Substitutions in a minibinder against the antitoxin YwqK

Target, YwqK from Chlamydiota: MKDIKVYKLDKNELIIFDPELHLDLKSDLKIEEKHEYYDDKKIQATMCYHENLLHGPATFYSAVGNVLSITWFFMGKRNGRVYRYYNSSKRYSKEIYINDLLEGEQKYFFEDGTKKTVMNYKDGVLDGEVLLFFENSSIKRHLIFKNGEKLQDKIFDESGKVLDESKFAL

Starting binder, 66 residues: MSDNIIESFEEFQKRIKKKAKKLMKGMSKVEKQKLDDFVDELFEMGFKASAVDSLENLAKLIKKKR

The predicted pose of the binder on its target:
Amino acid sequence: MKDIKVYKLDKNELIIFDPELHLDLKSDLKIEEKHEYYDDKKIQATMCYHENLLHGPATFYSAVGNVLSITWFFMGKRNGRVYRYYNSSKRYSKEIYINDLLEGEQKYFFEDGTKKTVMNYKDGVLDGEVLLFFENSSIKRHLIFKNGEKLQDKIFDESGKVLDESKFAL
Amino acid sequence: MSDNIIESFEEFQKRIKKKAKKLMKGMSKVEKQKLDDFVDELFEMGFKASAVDSLENLAKLIKKKR
């Protein structure tokens, strides 16, 4: 068990958990852990349920036992962090969902651990900055979205020189 | 469960195009074009993880605007 980060949103209907911890601290929900298996009986997935709804972490494994993803659920809906990994076990992504909707900053990584893409979401659609990076960590592309619509698209070379720029009216 | 199977860019494109076609049912020509433009953007960004979620949510937003 790790540190809990429990967020109560305005109206407090949803709670975002730190991926290392349980739902609402005042919840005494009974959790049933179930496994799914590959044909050779190695664990393929470990899922947590409350009353037949996914609730808590769901972990998926490769055929050789490496963790490929961890997803947190609250009463059947993705709610909290999603971690994804390369087959090498290096970080692939760190994502966040609220009530099955992408929310806030999603980060994607090259296999060497450097940032590849940062995407910002609000209520499940792109809203805010989207950044793509070269492997040398310089910005490759900088987009701005509002309510799913692209407002700006700026493209760079590896030295930081602007190669192209487009701006769009709402 | 094939969430973490390595997918070629062609397989990704096929999967996204198939999903977009299904989401376009009942859309006007203008609305379909907005979704097609977003599909092209997903391909240009090379974004694969959560691409289906992004596409579905944009389609919902388009239909909500009447």
């Amino acid at each position: 068990m790790k540190d809990i980060k429990v967020y109560k949103l305005d109206k407090n209907e949803l709670i975002i958990f730190d991926p290392e911890l349980h739902l609402d601290l005042k919840s005494d929900l009974k959790i049933e852990e179930k496994h799914e298996y590959y044909d050779d009986k190695k664990i393929q997935a470990t899922m947590c349920y409350h009353e037949n709804l996914l609730h808590g972490p769901a972990t998926f494994y490769s055929a050789v036992g490496n963790v490929l993803s961890i997803t947190w659920f609250f009463m059947g809906k993705r709610n909290g962090r999603v971690y994804r990994y390369y087959n090498s076990s290096k970080r692939y992504s760190k994502e966040i969902y609220i009530n099955d909707l992408l929310e806030g900053e999603q980060k994607y990584f090259f296999e060497d651990g450097t940032k590849k893409t940062v995407m910002n979401y609000k209520d499940g659609v792109l809203d805010g900055e989207v950044l793509l990076f070269f492997e040398n960590s310089s910005i490759k592309r900088h987009l701005i979205f509002k309510n799913g619509e692209k407002l700006q698209d700026k493209i760079f070379d590896e030295s930081g020189k602007v190669l192209d720029e487009s701006k769009f009216a709402l | 469960m094939s969430d973490n199977i390595i997918e070629s860019f062609e397989e990704f494109q096929k999967r996204i195009k198939k999903k977009a076609k299904k989401l376009m049912k009942g859309m006007s020509k203008v609305e379909k074009q907005k979704l097609d433009d977003f599909v092209d953007e997903l391909f240009e960004m090379g974004f694969k993880a959560s691409a289906v979620d992004s596409l579905e949510n944009l389609a919902k937003l388009i239909k909500k605007k009447r």

The site lies mainly on the target's β-strands and adjoining loops, where tyrosines and aliphatic side chains mix with charged groups. The binder meets it with helix 2, helix 3 and the loop between them. Every structure and every effect on binding described here is predicted by computation, not measured. Each round modifies the running best, and only favored variants are carried forward.

1. S50V, D53Q and L58M together are disfavored by the calculation. In the starting binder, loop residue Ser50 hydrogen-bonds to target Glu95 and Tyr97. On helix 3, Asp53 pairs with target Arg78 and bonds to Tyr97, while Leu58 rests on target Gly148. The variant cannot be placed reliably, perhaps because valine lacks the hydroxyl and glutamine the charge.

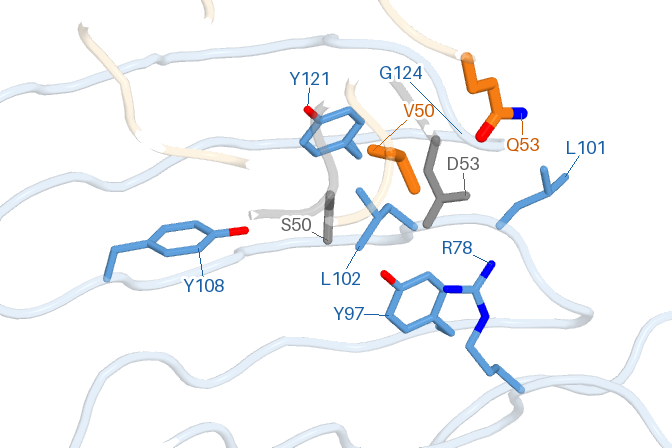
S50V and D53Q near target Arg78, Tyr97 and Leu102, with old side chains gray, new ones orange and target residues blue. Each close-up shows one of several predicted models, with close polar atoms joined by dashes; only those that persist from model to model count as bonds in the text.

2. The calculation favors F47M, which enters the running best. In the binder's connecting loop, Phe47 lies against target Tyr108 and Met119, whereas methionine keeps only the Met119 contact. A flexible chain may fit here more easily than a rigid ring, though the contacts alone do not explain the gain.

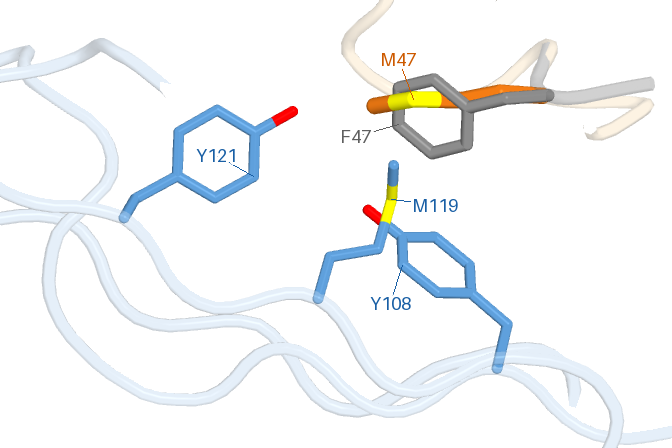
F47M beside target Tyr108, Met119 and Tyr121.

3. I5V with E41W is disfavored. Near the binder's N-terminus, Ile5 touches target Tyr92, and valine loses that hold. On helix 2, Glu41 gives up salt bridges to target Arg141 and Lys150, and tryptophan lies against target Val130 and Leu143 instead. Binder Ser54 also stops packing against target Tyr121, so the bulky ring may be shifting the binder.

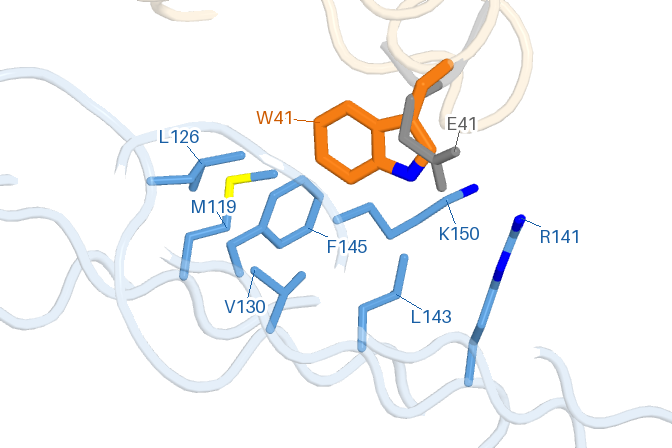
E41W among target Val130, Arg141, Leu143 and Lys150.

4. The combination of M45I, G46E and S54M is strongly disfavored. In the running best, Met45 on helix 2 meets target Met119, loop residue Gly46 grazes target Lys116, and Ser54 on helix 3 hydrogen-bonds to target Tyr121. No dependable complex emerges. Branching at 45, lost backbone freedom at 46 or the missing hydroxyl at 54 could each contribute.

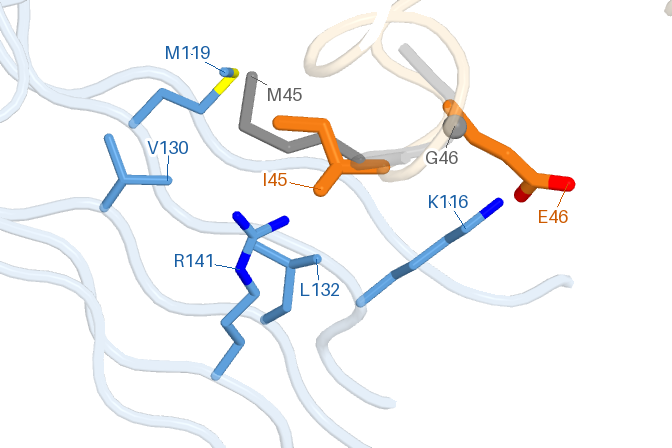
M45I and G46E overlaid on the earlier design's pose, near target Lys116, Met119 and Leu132.

5. I5V alone is neither favored nor disfavored, so Ile5 stays. Valine reaches target Tyr92 here just as isoleucine does. This points to E41W as the likelier cause of the loss in round 3.

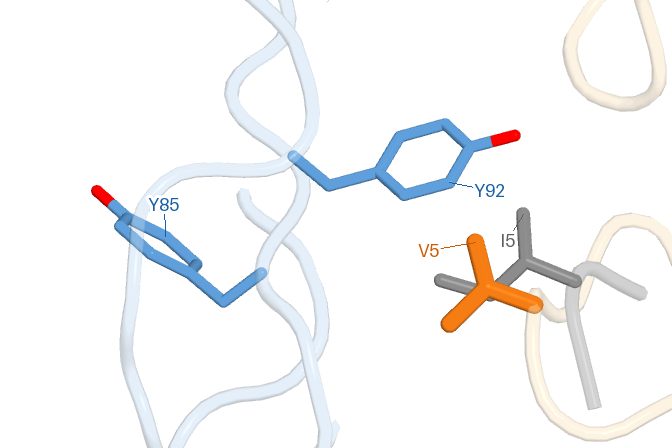
I5V next to target Tyr85 and Tyr92.

6. Pairing I5V with S50P is disfavored by the calculation, and the binder's placement becomes uncertain. Since I5V alone is neutral, proline is the probable cause. It removes the hydroxyl that bonds to target Glu95 and Tyr97, and it constrains the loop backbone.

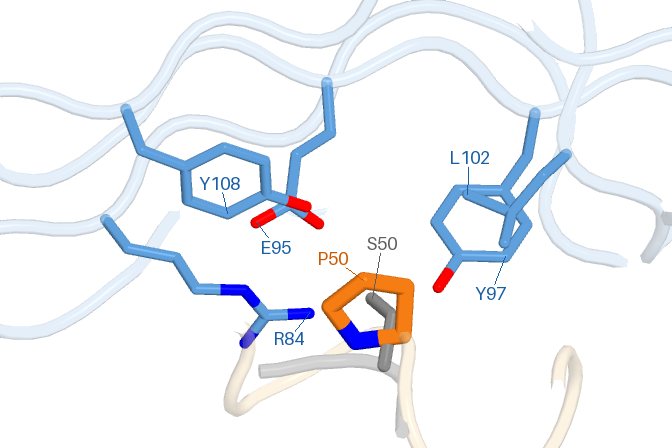
S50P facing target Glu95, Tyr97 and Leu102.

7. The calculation strongly disfavors D53F with K65F. Both replace charged residues on binder helix 3, where Asp53 pairs with target Arg78 and Lys65 with target Glu149. Phenylalanine can form neither salt bridge, which may be why no clear binding mode is predicted.

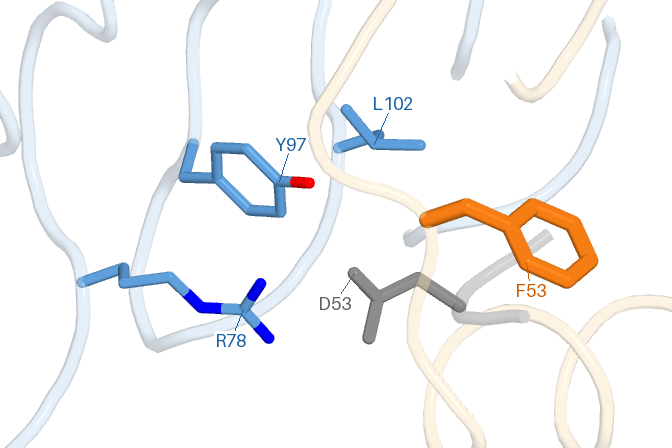
D53F overlaid on the earlier design's pose, near target Arg78, Tyr97 and Leu102.

8. I5W, S50E and N57Q are strongly disfavored as a set, and their new contacts are unresolved. Glutamate at binder position 50 would put a negative charge beside target Glu95. Glutamine may be too long to repeat the hydrogen bond from Asn57, on helix 3, to the backbone of target Gly124. Tryptophan adds bulk where Ile5 meets target Tyr92.

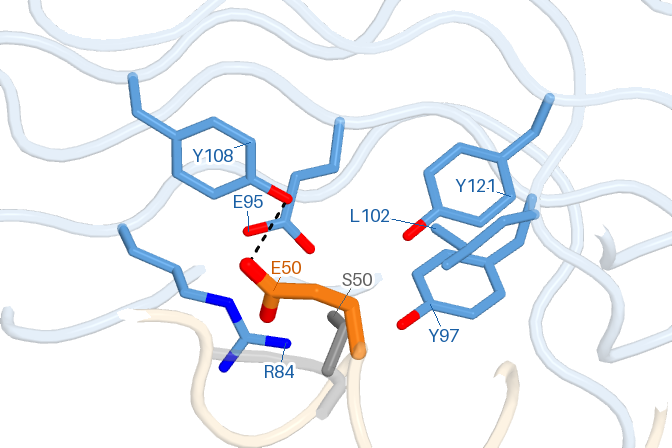
S50E near target Arg84, Glu95 and Tyr97.

9. Together, F38I, E44N and S50H are strongly disfavored. On binder helix 2, Phe38 covers target Leu126 and Glu44 pairs with target Arg141. The substitutions remove that ring and that charge, and histidine may crowd the space Ser50 occupies by target Glu95 and Tyr97. With no trustworthy structure, these remain inferences.

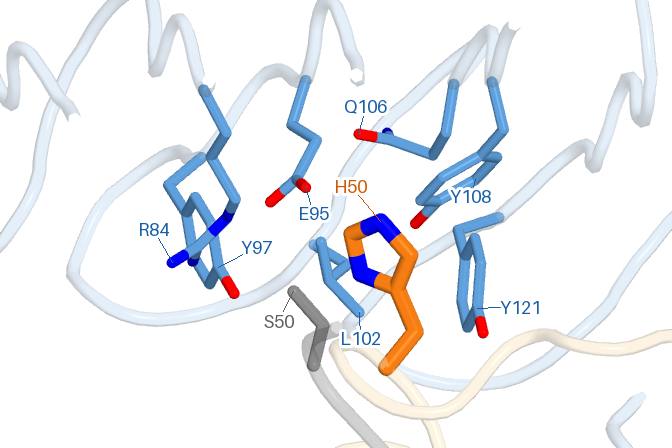
S50H overlaid on the earlier design's pose, near target Glu95, Tyr97 and Tyr108.

10. I5A plus E44L is strongly disfavored, leaving the binder without a settled position. Alanine trims the side chain that reaches target Tyr92, and leucine cannot pair with target Arg141. As in round 9, losing binder Glu44 accompanies a large drop, although neither round isolates it.

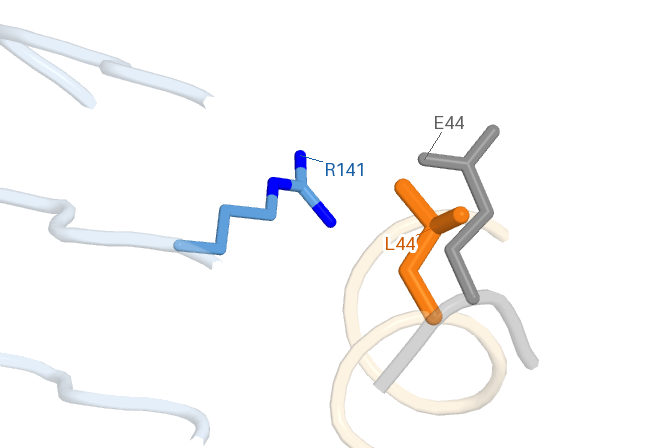
E44L overlaid on the earlier design's pose, beside target Arg141.

11. The calculation strongly disfavors M1W with N57W and yields no reliable arrangement. Binder Met1 has no lasting contact in the running best, so suspicion falls on position 57. There, asparagine sits close against the backbone of target Gly124, where an indole ring may not fit.

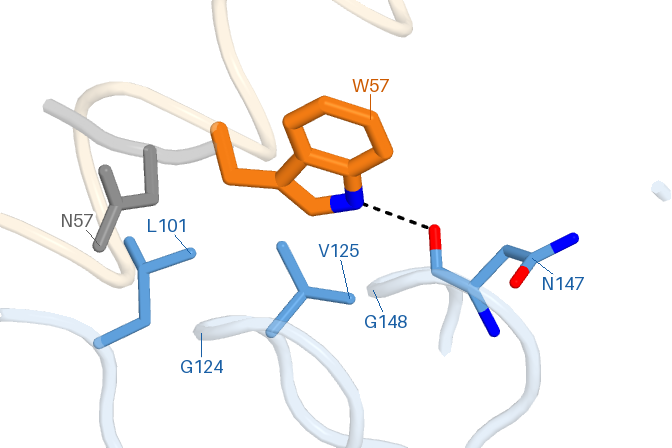
N57W near target Gly124, Val125 and Asn147.

12. K34A and K48L are jointly strongly disfavored. Lys34 on binder helix 2 forms a salt bridge with target Glu149, while loop residue Lys48 only brushes target Tyr92. Losing the bridge, or positive charge more generally, could be responsible, but the variant's geometry is too uncertain to tell.

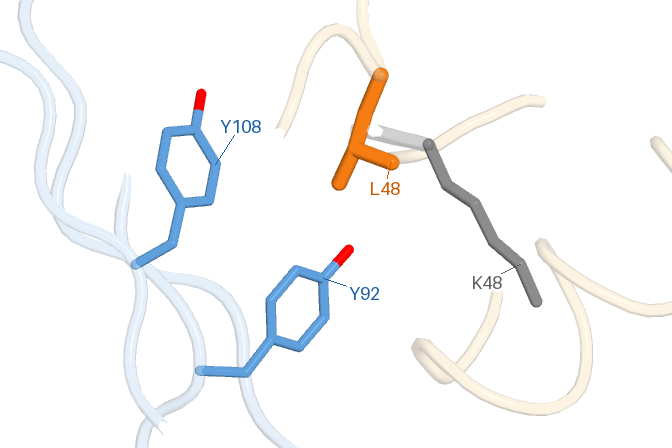
K48L beside target Tyr92 and Tyr108.

13. The variant carrying I5F, N57K and K65R is strongly disfavored and has no well-defined placement. Arginine keeps the charge that pairs with target Glu149, and phenylalanine keeps binder position 5 hydrophobic. Losing the Asn57 bond to target Gly124 is therefore a plausible cause, though it is not tested alone.

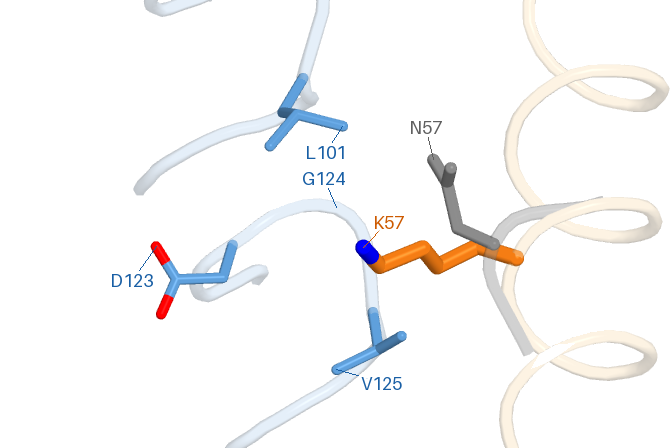
N57K near target Asp123, Gly124 and Val125.

14. D3E, E41L and A49F are strongly favored by the calculation, and all join the running best. Binder Leu41 exchanges the salt bridges to target Arg141 and Lys150 for nonpolar contact with target Leu143 and Phe145, and removes a negative charge near target Asp153. Leucine may fit this patch better than the larger tryptophan of round 3. In the connecting loop, Ala49 touches target Arg84, while Phe49 spans both Arg84 and Tyr92. Binder Asp3 only skims Arg84, and Glu3 has no consistent partner here. Binder Ile5 also gains contact with target Leu68. The added packing at 41 and 49 is the likely benefit, but the credit cannot be divided.

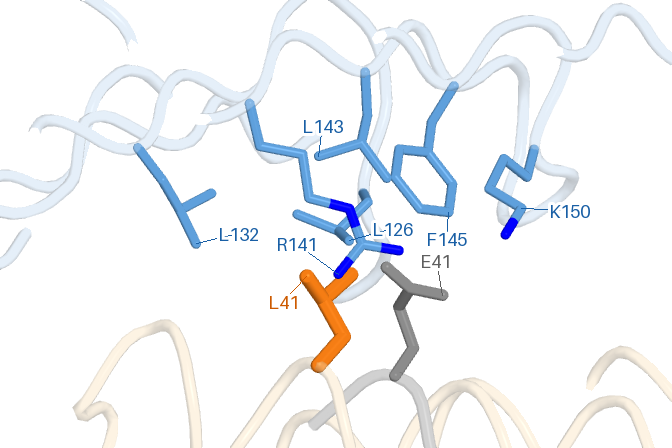
E41L among target Arg141, Leu143, Phe145 and Lys150.

15. F38L, M45Y and D53W are strongly disfavored, with no credible complex. Binder Met45 now nestles among target Thr117, Met119 and Leu132, with a backbone hydrogen bond to Thr117, and tyrosine may be too wide for that space. Leucine offers target Leu126 less surface than Phe38 does, and tryptophan cannot replace the Asp53 salt bridge to target Arg78.

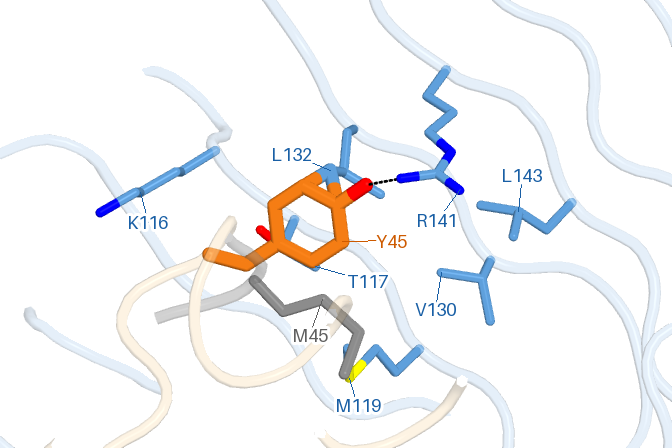
M45Y among target Thr117, Met119 and Leu132.

16. The calculation is indifferent to I5F, and the running best stands. Binder Ile5 touches target Leu68, and phenylalanine reaches target Phe60 as well. Binder Ser50 meanwhile loses contact with target Leu102, which may offset the extra packing.

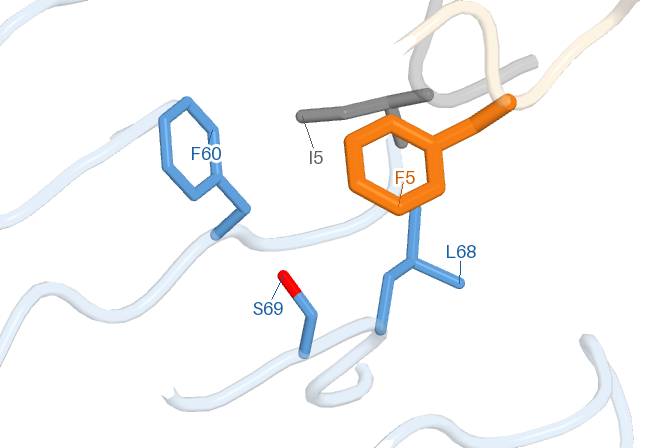
I5F beside target Phe60, Leu68 and Ser69.

17. I5F with I6N is favored, and both are kept. Binder Phe5 now lies against target Phe60, Leu68 and Ser69, while position 6 has no stable target contact as either isoleucine or asparagine. Comparison with round 16 suggests that I6N makes the difference, at least alongside Phe5. Its effect appears indirect, perhaps through how the N-terminal loop settles.

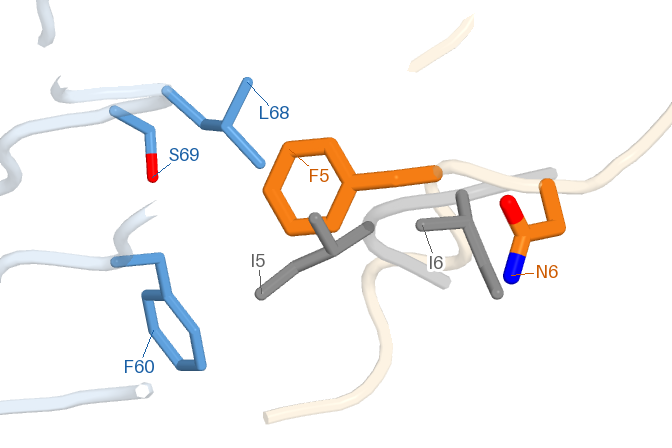
I5F and I6N near target Phe60, Leu68 and Ser69.

The overall best comes from round 17. It carries D3E, I5F, I6N, E41L, F47M and A49F, and the calculation strongly favors it over the start.

Final binder: MSENFNESFEEFQKRIKKKAKKLMKGMSKVEKQKLDDFVDLLFEMGMKFSAVDSLENLAKLIKKKR

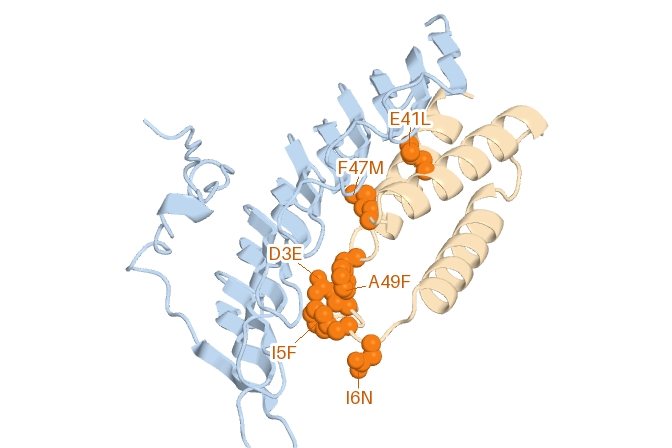
The final complex, with the target pale blue, the binder pale orange and side chains that differ from the start as orange spheres.

Against YwqK, the predictions favor hydrophobic side chains of suitable size along the target's strands and nearby loops. Binder Leu41 meets target Leu143 and Phe145, binder Met45 and Met47 flank target Met119, and Phe38 covers target Leu126. Aromatic rings suit binder position 49, against target Arg84 and Tyr92, and position 5, against target Phe60 and Leu68, when accompanied by Asn6.

The predictions also favor keeping the binder's short polar residues: Ser50 for target Glu95 and Tyr97, Asp53 for Arg78, Ser54 for Tyr121, and Asn57 for the Gly124 backbone. Complementary charges complete the interface, with binder Glu44 facing target Lys140 and Arg141, and binder Lys34 and Lys65 facing target Glu149. Variants that replace these polar and charged residues, or put large rings at 41 or 45, are disfavored. Because those substitutions come in combinations, the overall pattern is better supported than the verdict on any single position.